# Substitutions in an antibody Fv against a Coriobacteriia oxidoreductase

Target oxidoreductase: MADQKYALLVDYTYFSGNHAAEIACKEELGLPLDQFGIKEVEVGPFRKAEGSDGDAWEWFYIPCPTSIFSEHWGTGGDKAGQRPLAVQVEESASMYYGTLEEMQAKMAEFDRPMVLFQL

Starting Fv: VH: EVQLVQSGAEVKKPGDSLKISCKGSGYTFTDYFIGWVRQKPGKGLEWMGIILIGFNMIRYSPSSLGQVSISVDKSISTAYLQWSSLKASDTAMYYCARLPAENEKISAPDHYDYWGQGTLVTVSS VL: QSVLTQPPSVSAAPGQKVTISCSGSNSNIESNYVSWYQQLPETAPKLLIYEDDKRPSGIPDRFSGSKSGTSATLGITGLQTGDEADYYCGTFIIRLFEFVFGTGTKVTVL

Predicted structure:
């Protein structure tokens, strides 16, 4: 269907933040060093749950798709419906790609928090 | 100067579709989260979900997931809350509100600093 | 779903102090910043306190916030008839990307 909508679904609680998804997307698209298909965005800082110790801070990373990613894997993109390399390189199964309907259904299945990116 | 202006009150019947809007002005719309909050008659505030406009990143509350859709039209600085089939239990005041974020980073945004005026949705047979 | 529990109501005479508790857990209040909101009758909520104890510009210093362990407290000194409203605590649980509001407290000025 020519107007099929797509989404990226991220379980950021398992995401490593090692920049593999950023690099994989740059290589797949041949992007210059200063452009990103996936941008890993730092989330934080916040205190660890049980610490009153001011030294106990943590951060984590969310792999956010840019407009470049959406141009290729969103509706009408040249890679629409094709599994991104960034999703393939994530060994912890922290990223999923598919139709918007499929990703919403998958989001409802998880017992952990997920964020949804409409492409 | 910062404003969130919501669409007007709605009177609907069960099974109707509805899309309500929240237009932001006086700031760079794409740099911020917009949250949706409902308040059923005589009840407290209930968080429904949030969208980070610049990335179309959406998180729903457990009670809202599968029940409503959050979306945005960046070209007109407008966020939406949409039902495909309203229920009488959807009767409520709906607020949009801005959740602060740092530019280019998702910091721990822990408060709503600006609120829309609310949209009253009444669903009755 | 996380629940932040507040007393349903508190009351005091003009000029007195009230406090409003917000009880949660180590996964919400203890680990994350708390904010407080005032909702005057038939109006949208308004931010009173953010980051546990900070006041935005325009909020008088008779409103104060504090947090200890899994509980947060809003204090209102010099109570005025214009303070009669509903008050909500809230926290954004960044690890869940979920915001949760407290159950709400109605302040009555006697």
């Amino acid at each position: 269907m020519a107007d099929q909508k797509y989404a990226l679904l991220v379980d950021y609680t398992y995401f490593s933040g090692n920049h593999a998804a950023e690099i994989a997307c740059k290589e797949e698209l041949g992007l210059p060093l200063d452009q990103f298909g996936i941008k890993e965005v730092e989330v934080g800082p916040f205190r660890k749950a049980e610490g009153s110790d001011g030294d106990a801070w943590e951060w984590f990373y969310i792999p956010c798709p840019t407009s470049i990613f959406s141009e290729h894997w969103g509706t009408g993109g040249d890679k629409a419906g094709q599994r991104p390399l960034a999703v393939q390189v994530e060994e912890s199964a922290s990223m999923y790609y598919g139709t918007l309907e499929e990703m919403q259904a998958k989001m409802a299945e998880f017992d952990r928090p997920m964020v949804l990116f409409q492409l | 100067e910062v404003q969130l202006v919501q669409s007007g009150a709605e009177v609907k019947k069960p099974g109707d579709s509805l899309k309500i809007s929240c237009k932001g002005s006086g700031y760079t719309f794409t740099d911020y989260f917009i949250g949706w909050v409902r308040q059923k008659p005589g009840k407290g505030l209930e968080w429904m979900g949030i969208i980070l406009i610049g990335f179309n990143m959406i998180r729903y509350s457990p009670s809202s997931l599968g029940q409503v859709s959050i979306s945005v039209d960046k070209s007109i600085s407008t966020a939406y809350l949409q039902w495909s089939s309203l229920k009488a239990s959807d009767t409520a005041m709906y607020y949009c509100a801005r959740l602060p974020a740092e530019n280019e980073k998702i910091s721990a945004p822990d408060h709503y600093d600006y609120w829309g005026q609310g949209t009253l949705v009444t669903v009755s047979s | 779903q996380s629940v932040l529990t507040q007393p349903p109501s508190v009351s005091a005479a003009p000029g007195q102090k009230v406090t409003i508790s917000c009880s949660g857990s180590n996964s919400n209040i203890e680990s994350n910043y708390v904010s407080w909101y005032q909702q005057l009758p038939e109006t949208a909520p308004k931010l009173l306190i953010y980051e546990d104890d900070k006041r935005p510009s325009g909020i008088p210093d008779r409103f104060s916030g504090s947090k200890s362990g899994t509980s947060a407290t809003l204090g209102i000194t010099g109570l005025q008839t214009g303070d009669e409203a509903d008050y909500y605590c809230g926290t954004f649980i960044i690890r869940l990307f979920e915001f949760v509001f407290g159950t709400g407290t109605k302040v009555t000025v006697l």

Binder residues are marked HC (heavy chain) or LC (light chain), numbered sequentially along each; unmarked residues belong to the target. The site comprised largely nonpolar strands, including Val41, Val43, Ile62, Cys64 and Met114 through Gln118, flanked by loops bearing Tyr12 and Phe46 and a helix bearing Met107. Structures and binding changes were computed, and none was checked by experiment. Each variant was compared with the reference, the best design up to that point.

## 1. HC position 57

HC Met57 to Lys, in CDR-H2, was predicted to be very harmful. Methionine had rested against Ile62, Val115 and Phe117, whereas the variant could not be placed reliably. Burying a charge in this hydrophobic patch was probably too costly.

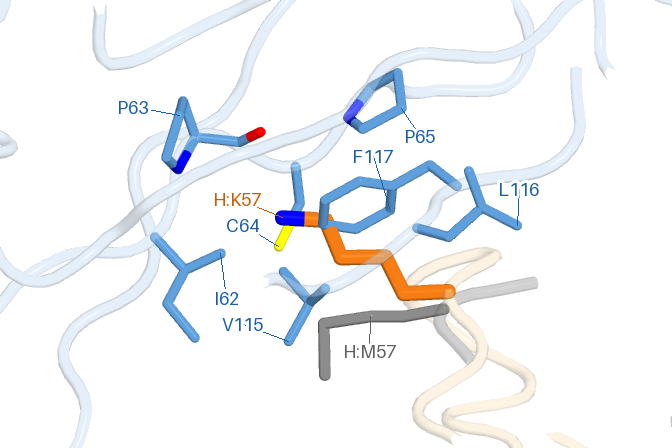
HC Met57 to Lys, overlaid on the earlier pose near Ile62, Val115 and Phe117, with the old side chain gray, the new orange and the target blue. The close-ups each come from a single predicted structure, whose polar contacts are dashed; the text goes by what most predictions agree on, which may be fewer bonds.

## 2. LC position 96

LC Leu96 to Lys, in CDR-L3, ranked higher and became the reference. Leucine had packed against Pro113; lysine only grazed it and Tyr12, while LC Tyr33 gained contact with Trp57. Nearby Asp111 may have favored a positive charge, although no salt bridge appeared in this model.

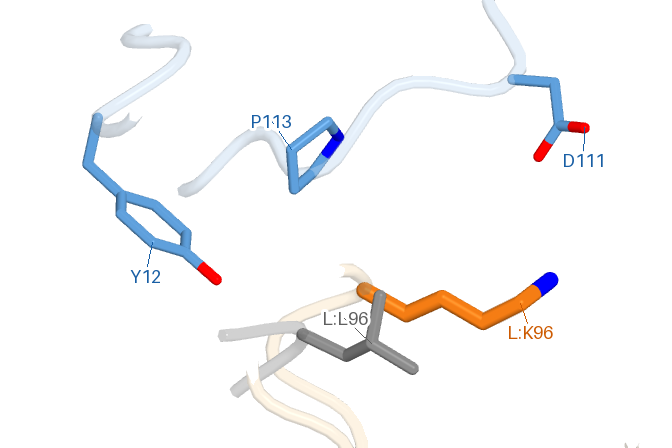
LC Leu96 to Lys, with Tyr12, Asp111 and Pro113.

## 3. LC position 31

LC Ser31 to Ala, in CDR-L1, was predicted to be harmless but no improvement, and was not kept. Serine had skimmed the loop from Arg47 to Glu50. Alanine packed against Ala49, a gain perhaps offset by LC Tyr33 leaving Trp57 and HC Asn56 losing its packing with Gln118.

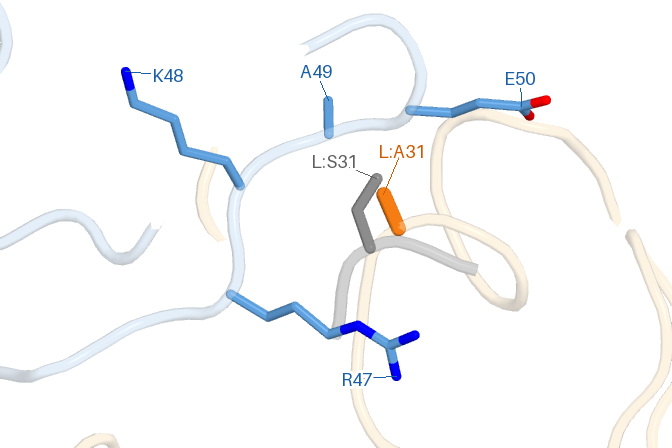
LC Ser31 to Ala, beside Arg47 through Glu50.

## 4. HC position 102 and LC position 33

HC Glu102 to Gly (CDR-H3) with LC Tyr33 to Phe (CDR-L1) was expected to help, and both were retained. Position 102 had no stable contact before or after, and phenylalanine lost tyrosine's contact with Trp57. The contacts did not explain the gain.

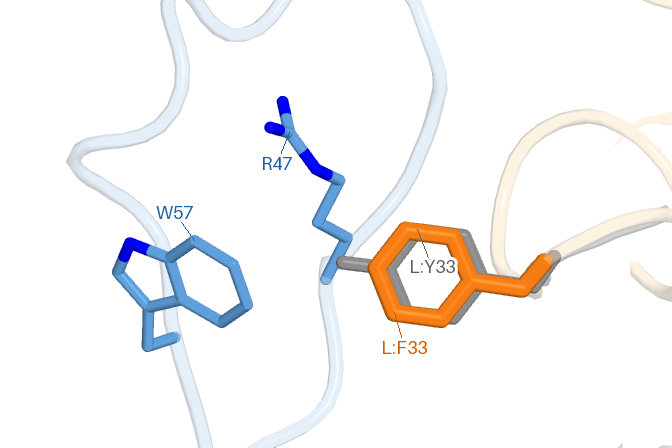
LC Tyr33 to Phe, with Arg47 and Trp57.

## 5. HC position 55 and LC position 33

Combining HC Phe55 to Val with LC Phe33 to Ile ranked far lower. The CDR-H2 phenylalanine had covered Val41, Cys64 and Phe117, but the shorter valine scarcely reached Cys64. Neither residue at LC position 33 engaged the target steadily, making the lost ring at HC position 55 the likelier, though unproven, cause.

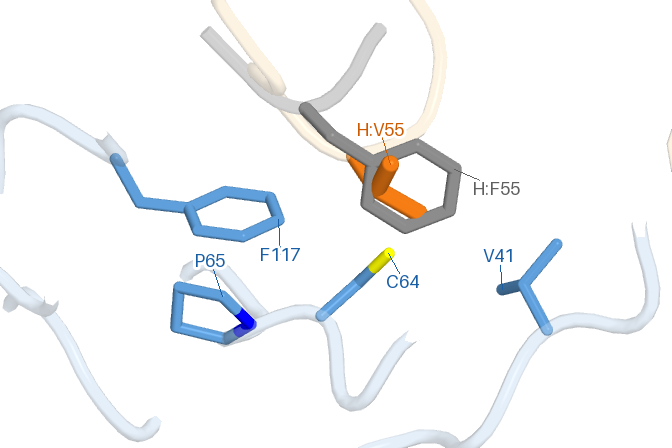
HC Phe55 to Val, with Val41, Cys64 and Phe117.

## 6. HC position 55

HC Phe55 to Tyr was predicted to be helpful and was adopted. The ring stayed against Val41 and Cys64, though Phe117 was no longer a steady partner. Tyrosine preserved a broad aromatic face, but no new contact accounted for its advantage.

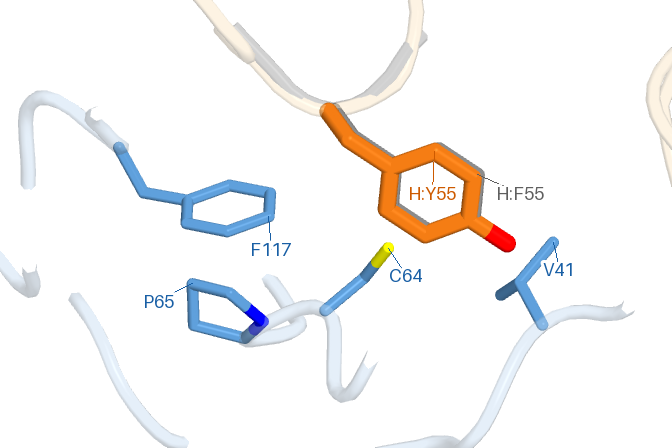
HC Phe55 to Tyr, with Val41, Cys64 and Phe117.

## 7. HC position 55

HC Tyr55 to Asp was expected to hurt severely. The ring that had covered Val41 and Cys64 was gone, and no dependable pose emerged. A short, charged side chain presumably suited this nonpolar surface poorly.

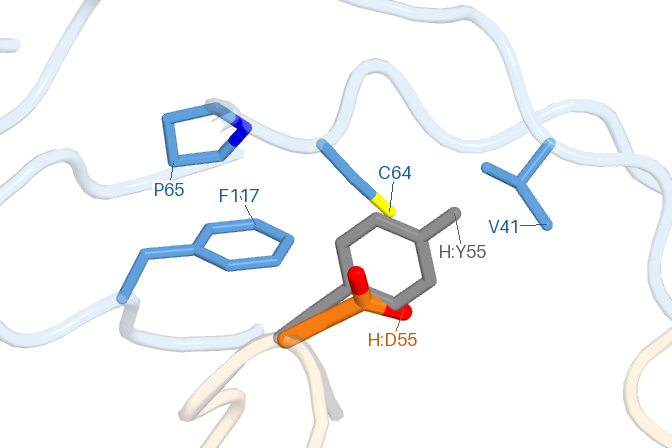
HC Tyr55 to Asp, overlaid on the earlier pose near Val41 and Cys64.

## 8. HC positions 52, 108 and 110

A variant carrying HC Leu52 to Tyr (CDR-H2), HC Ala108 to Ser and HC Asp110 to Asn (both CDR-H3) ranked higher, and all were carried forward. Alanine had packed against Phe46, whereas serine only brushed Gly44 through Phe46. The other positions made no lasting contact in either model, leaving the gain unexplained and unassigned.

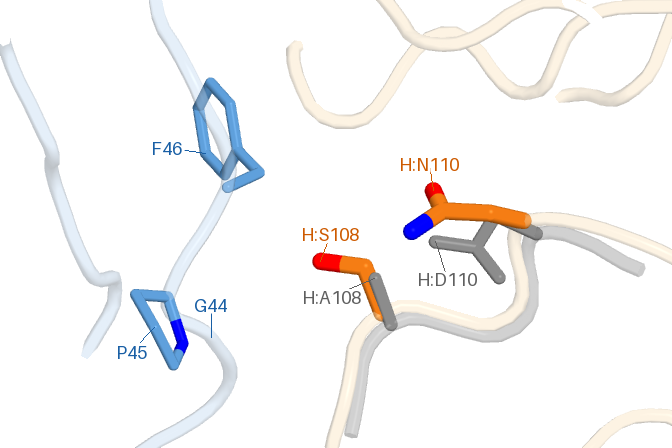
HC Ala108 to Ser and HC Asp110 to Asn, with Gly44, Pro45 and Phe46.

## 9. HC position 107

HC Ser107 to Pro, in CDR-H3, was predicted to be helpful and entered the reference. Serine had merely grazed Gly44; proline packed against Pro45, Arg47 and Trp57. The pose shifted, bringing HC Phe33 onto Phe46 and both HC Tyr52 and HC Met57 onto Val43, while HC Asn56 lost its backbone hydrogen bond with Gln118. Proline's nonpolar ring and restricted backbone may have settled CDR-H3 against the target loop.

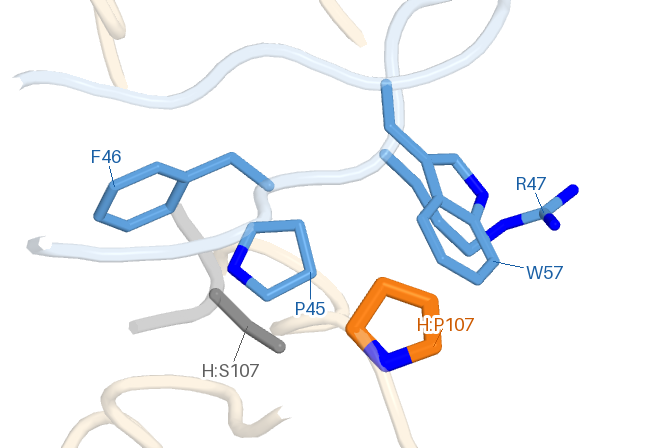
HC Ser107 to Pro, with the old binder overlaid on the new pose near Pro45, Arg47 and Trp57.

## 10. HC position 107 and LC positions 33 and 54

Together, HC Pro107 to Val, LC Phe33 to Trp and LC Lys54 to Gln (CDR-L2) ranked lower. Valine lost proline's packing and only brushed Gly44. Tryptophan met Trp57, whereas phenylalanine had by now lain along Arg47 through Ala49. Glutamine removed a like charge near Arg47, but the pose shifted and the recent Val43 and Phe46 contacts disappeared. Losing proline was a plausible cause, though not isolated.

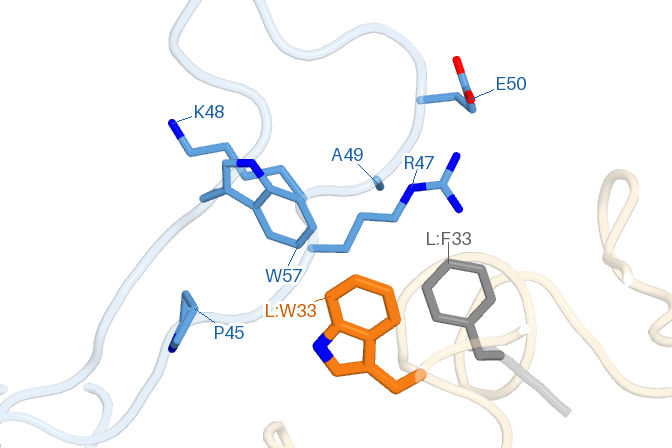
LC Phe33 to Trp, with Arg47, Lys48, Ala49 and Trp57.

## 11. HC position 110 and LC position 95

HC Asn110 to Leu with LC Arg95 to Lys (CDR-L3) was expected to hurt. Leucine kept the Phe46 contact but could not replace the hydrogen bond asparagine had come to make with the Arg47 backbone. Lysine lost the Tyr12 backbone hydrogen bond, although neighboring residues gained bonds to Tyr12. Either substitution could have contributed.

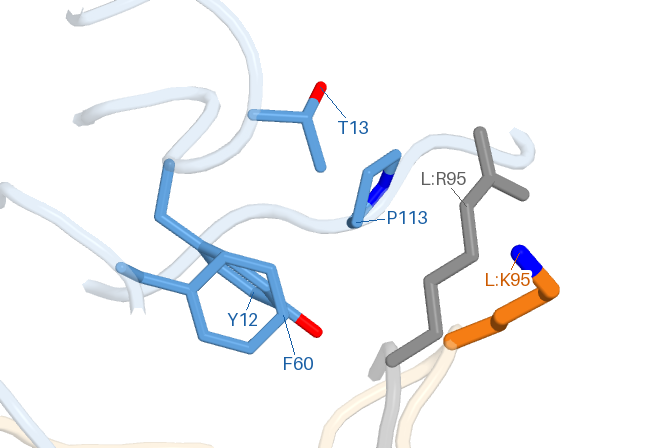
LC Arg95 to Lys, with Tyr12 and Pro113.

## 12. HC positions 55 and 108 and LC position 51

HC Tyr55 to Leu, HC Ser108 to Phe and LC Glu51 to Asp (CDR-L2) were jointly predicted to be very harmful. Leucine traded Val41 for Phe117 while keeping Cys64. Phenylalanine packed against Val43 and Phe46 but lost serine's backbone hydrogen bonds with Pro45 and Arg47. The shorter aspartate lost glutamate's salt bridge to Arg47, and the pose shifted. The added hydrophobic bulk apparently did not compensate.

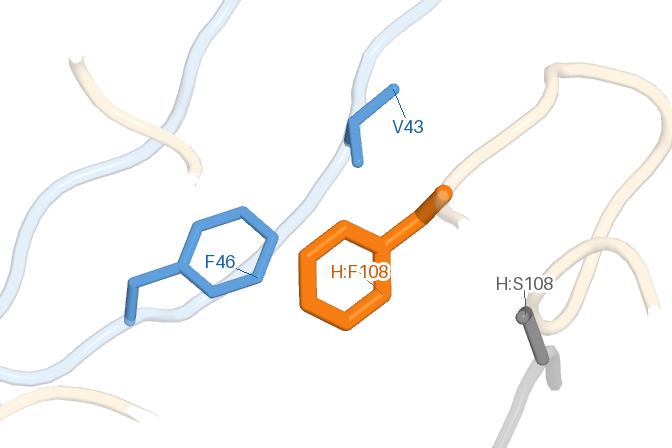
HC Ser108 to Phe, with the old binder overlaid on the new pose near Val43 and Phe46.

## 13. HC position 102

HC Gly102 to Tyr ranked lower. Tyrosine packed against Gly44 and Pro45, which glycine had only skimmed. However, HC Phe33 left Phe46, HC Met57 left Val43, and HC Ser108 lost its hydrogen bond with Pro45, suggesting that the ring crowded out more valuable contacts.

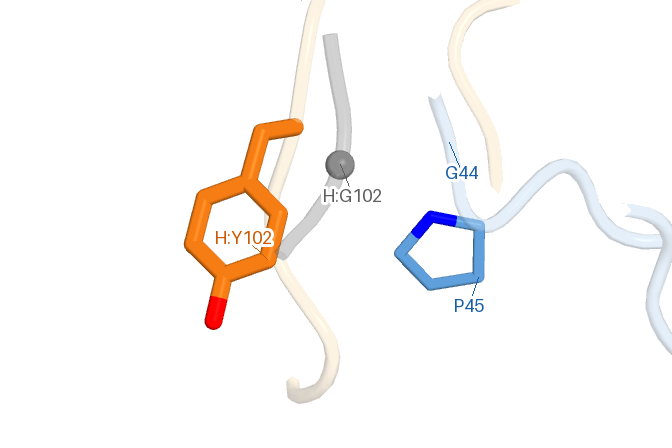
HC Gly102 to Tyr, with Gly44 and Pro45.

## 14. LC position 96

LC Lys96 to Arg was predicted to be harmless, without benefit, so lysine stayed. In the current pose either side chain formed a salt bridge with Asp111, suggesting that charge mattered more than shape.

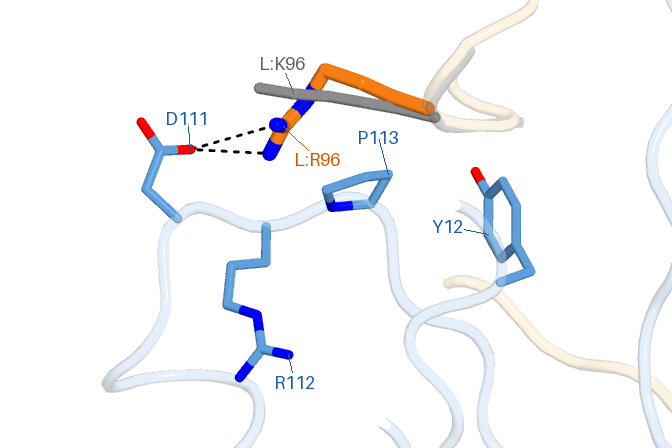
LC Lys96 to Arg, with Asp111 and Pro113.

## 15. HC position 102

HC Gly102 to Met was expected to hurt. Where glycine had lightly touched Gly44 and Pro45, methionine reached Val41 and Val43. The pose shifted, separating HC Tyr52 and HC Met57 from Val43 and HC Phe33 from Phe46. As with tyrosine, there seemed to be too little room.

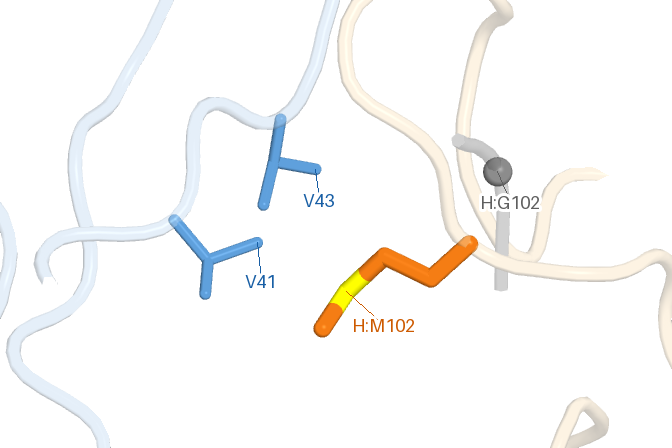
HC Gly102 to Met, with the old binder overlaid on the new pose near Val41 and Val43.

## 16. HC position 55

HC Tyr55 to Asp, repeated on the current reference, ranked far lower. Without the ring against Val41 and Cys64, the binder again had no reliable placement, suggesting that the improved CDR-H3 packing could not rescue an acid here.

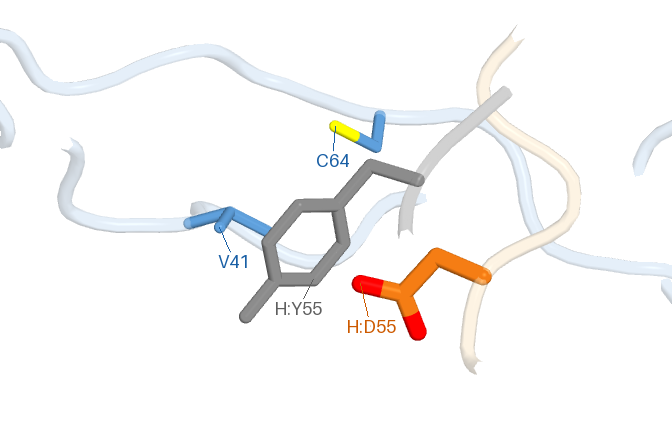
HC Tyr55 to Asp, with Val41 and Cys64.

## What the predictions favored

Variant 9 was the best overall, ranking far above the start with a confidently modelled interface.

Its sequence: VH: EVQLVQSGAEVKKPGDSLKISCKGSGYTFTDYFIGWVRQKPGKGLEWMGIIYIGYNMIRYSPSSLGQVSISVDKSISTAYLQWSSLKASDTAMYYCARLPAGNEKIPSPNHYDYWGQGTLVTVSS VL: QSVLTQPPSVSAAPGQKVTISCSGSNSNIESNFVSWYQQLPETAPKLLIYEDDKRPSGIPDRFSGSKSGTSATLGITGLQTGDEADYYCGTFIIRKFEFVFGTGTKVTVL

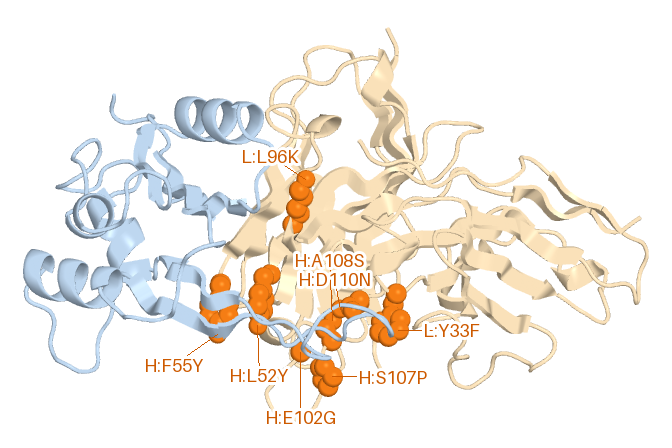
The final complex, with the target pale blue, the binder pale orange and side chains differing from the start as orange spheres.

On the target's strands, the predictions favored nonpolar cover: an aromatic ring at HC position 55, preferably tyrosine, over Val41 and Cys64, and HC Met57 against Val43, Ile62, Val115 and Phe117. LC Phe97 and the backbone pairing of HC Ile58 with Leu116 also supported the interface, although neither residue was varied.

Along the loop from Pro45 to Arg47, they favored proline at HC position 107, with glycine leaving room at HC position 102. HC Ser108, HC Asn110 and LC Glu51 supplied hydrogen bonds and a salt bridge there, but were changed only in combinations. Lysine or arginine at LC position 96 suited Asp111.

The changes to avoid, by these predictions, were an acid at HC position 55, lysine at HC position 57 and bulk at HC position 102, where new contacts came at the expense of existing packing on Val43 and Phe46.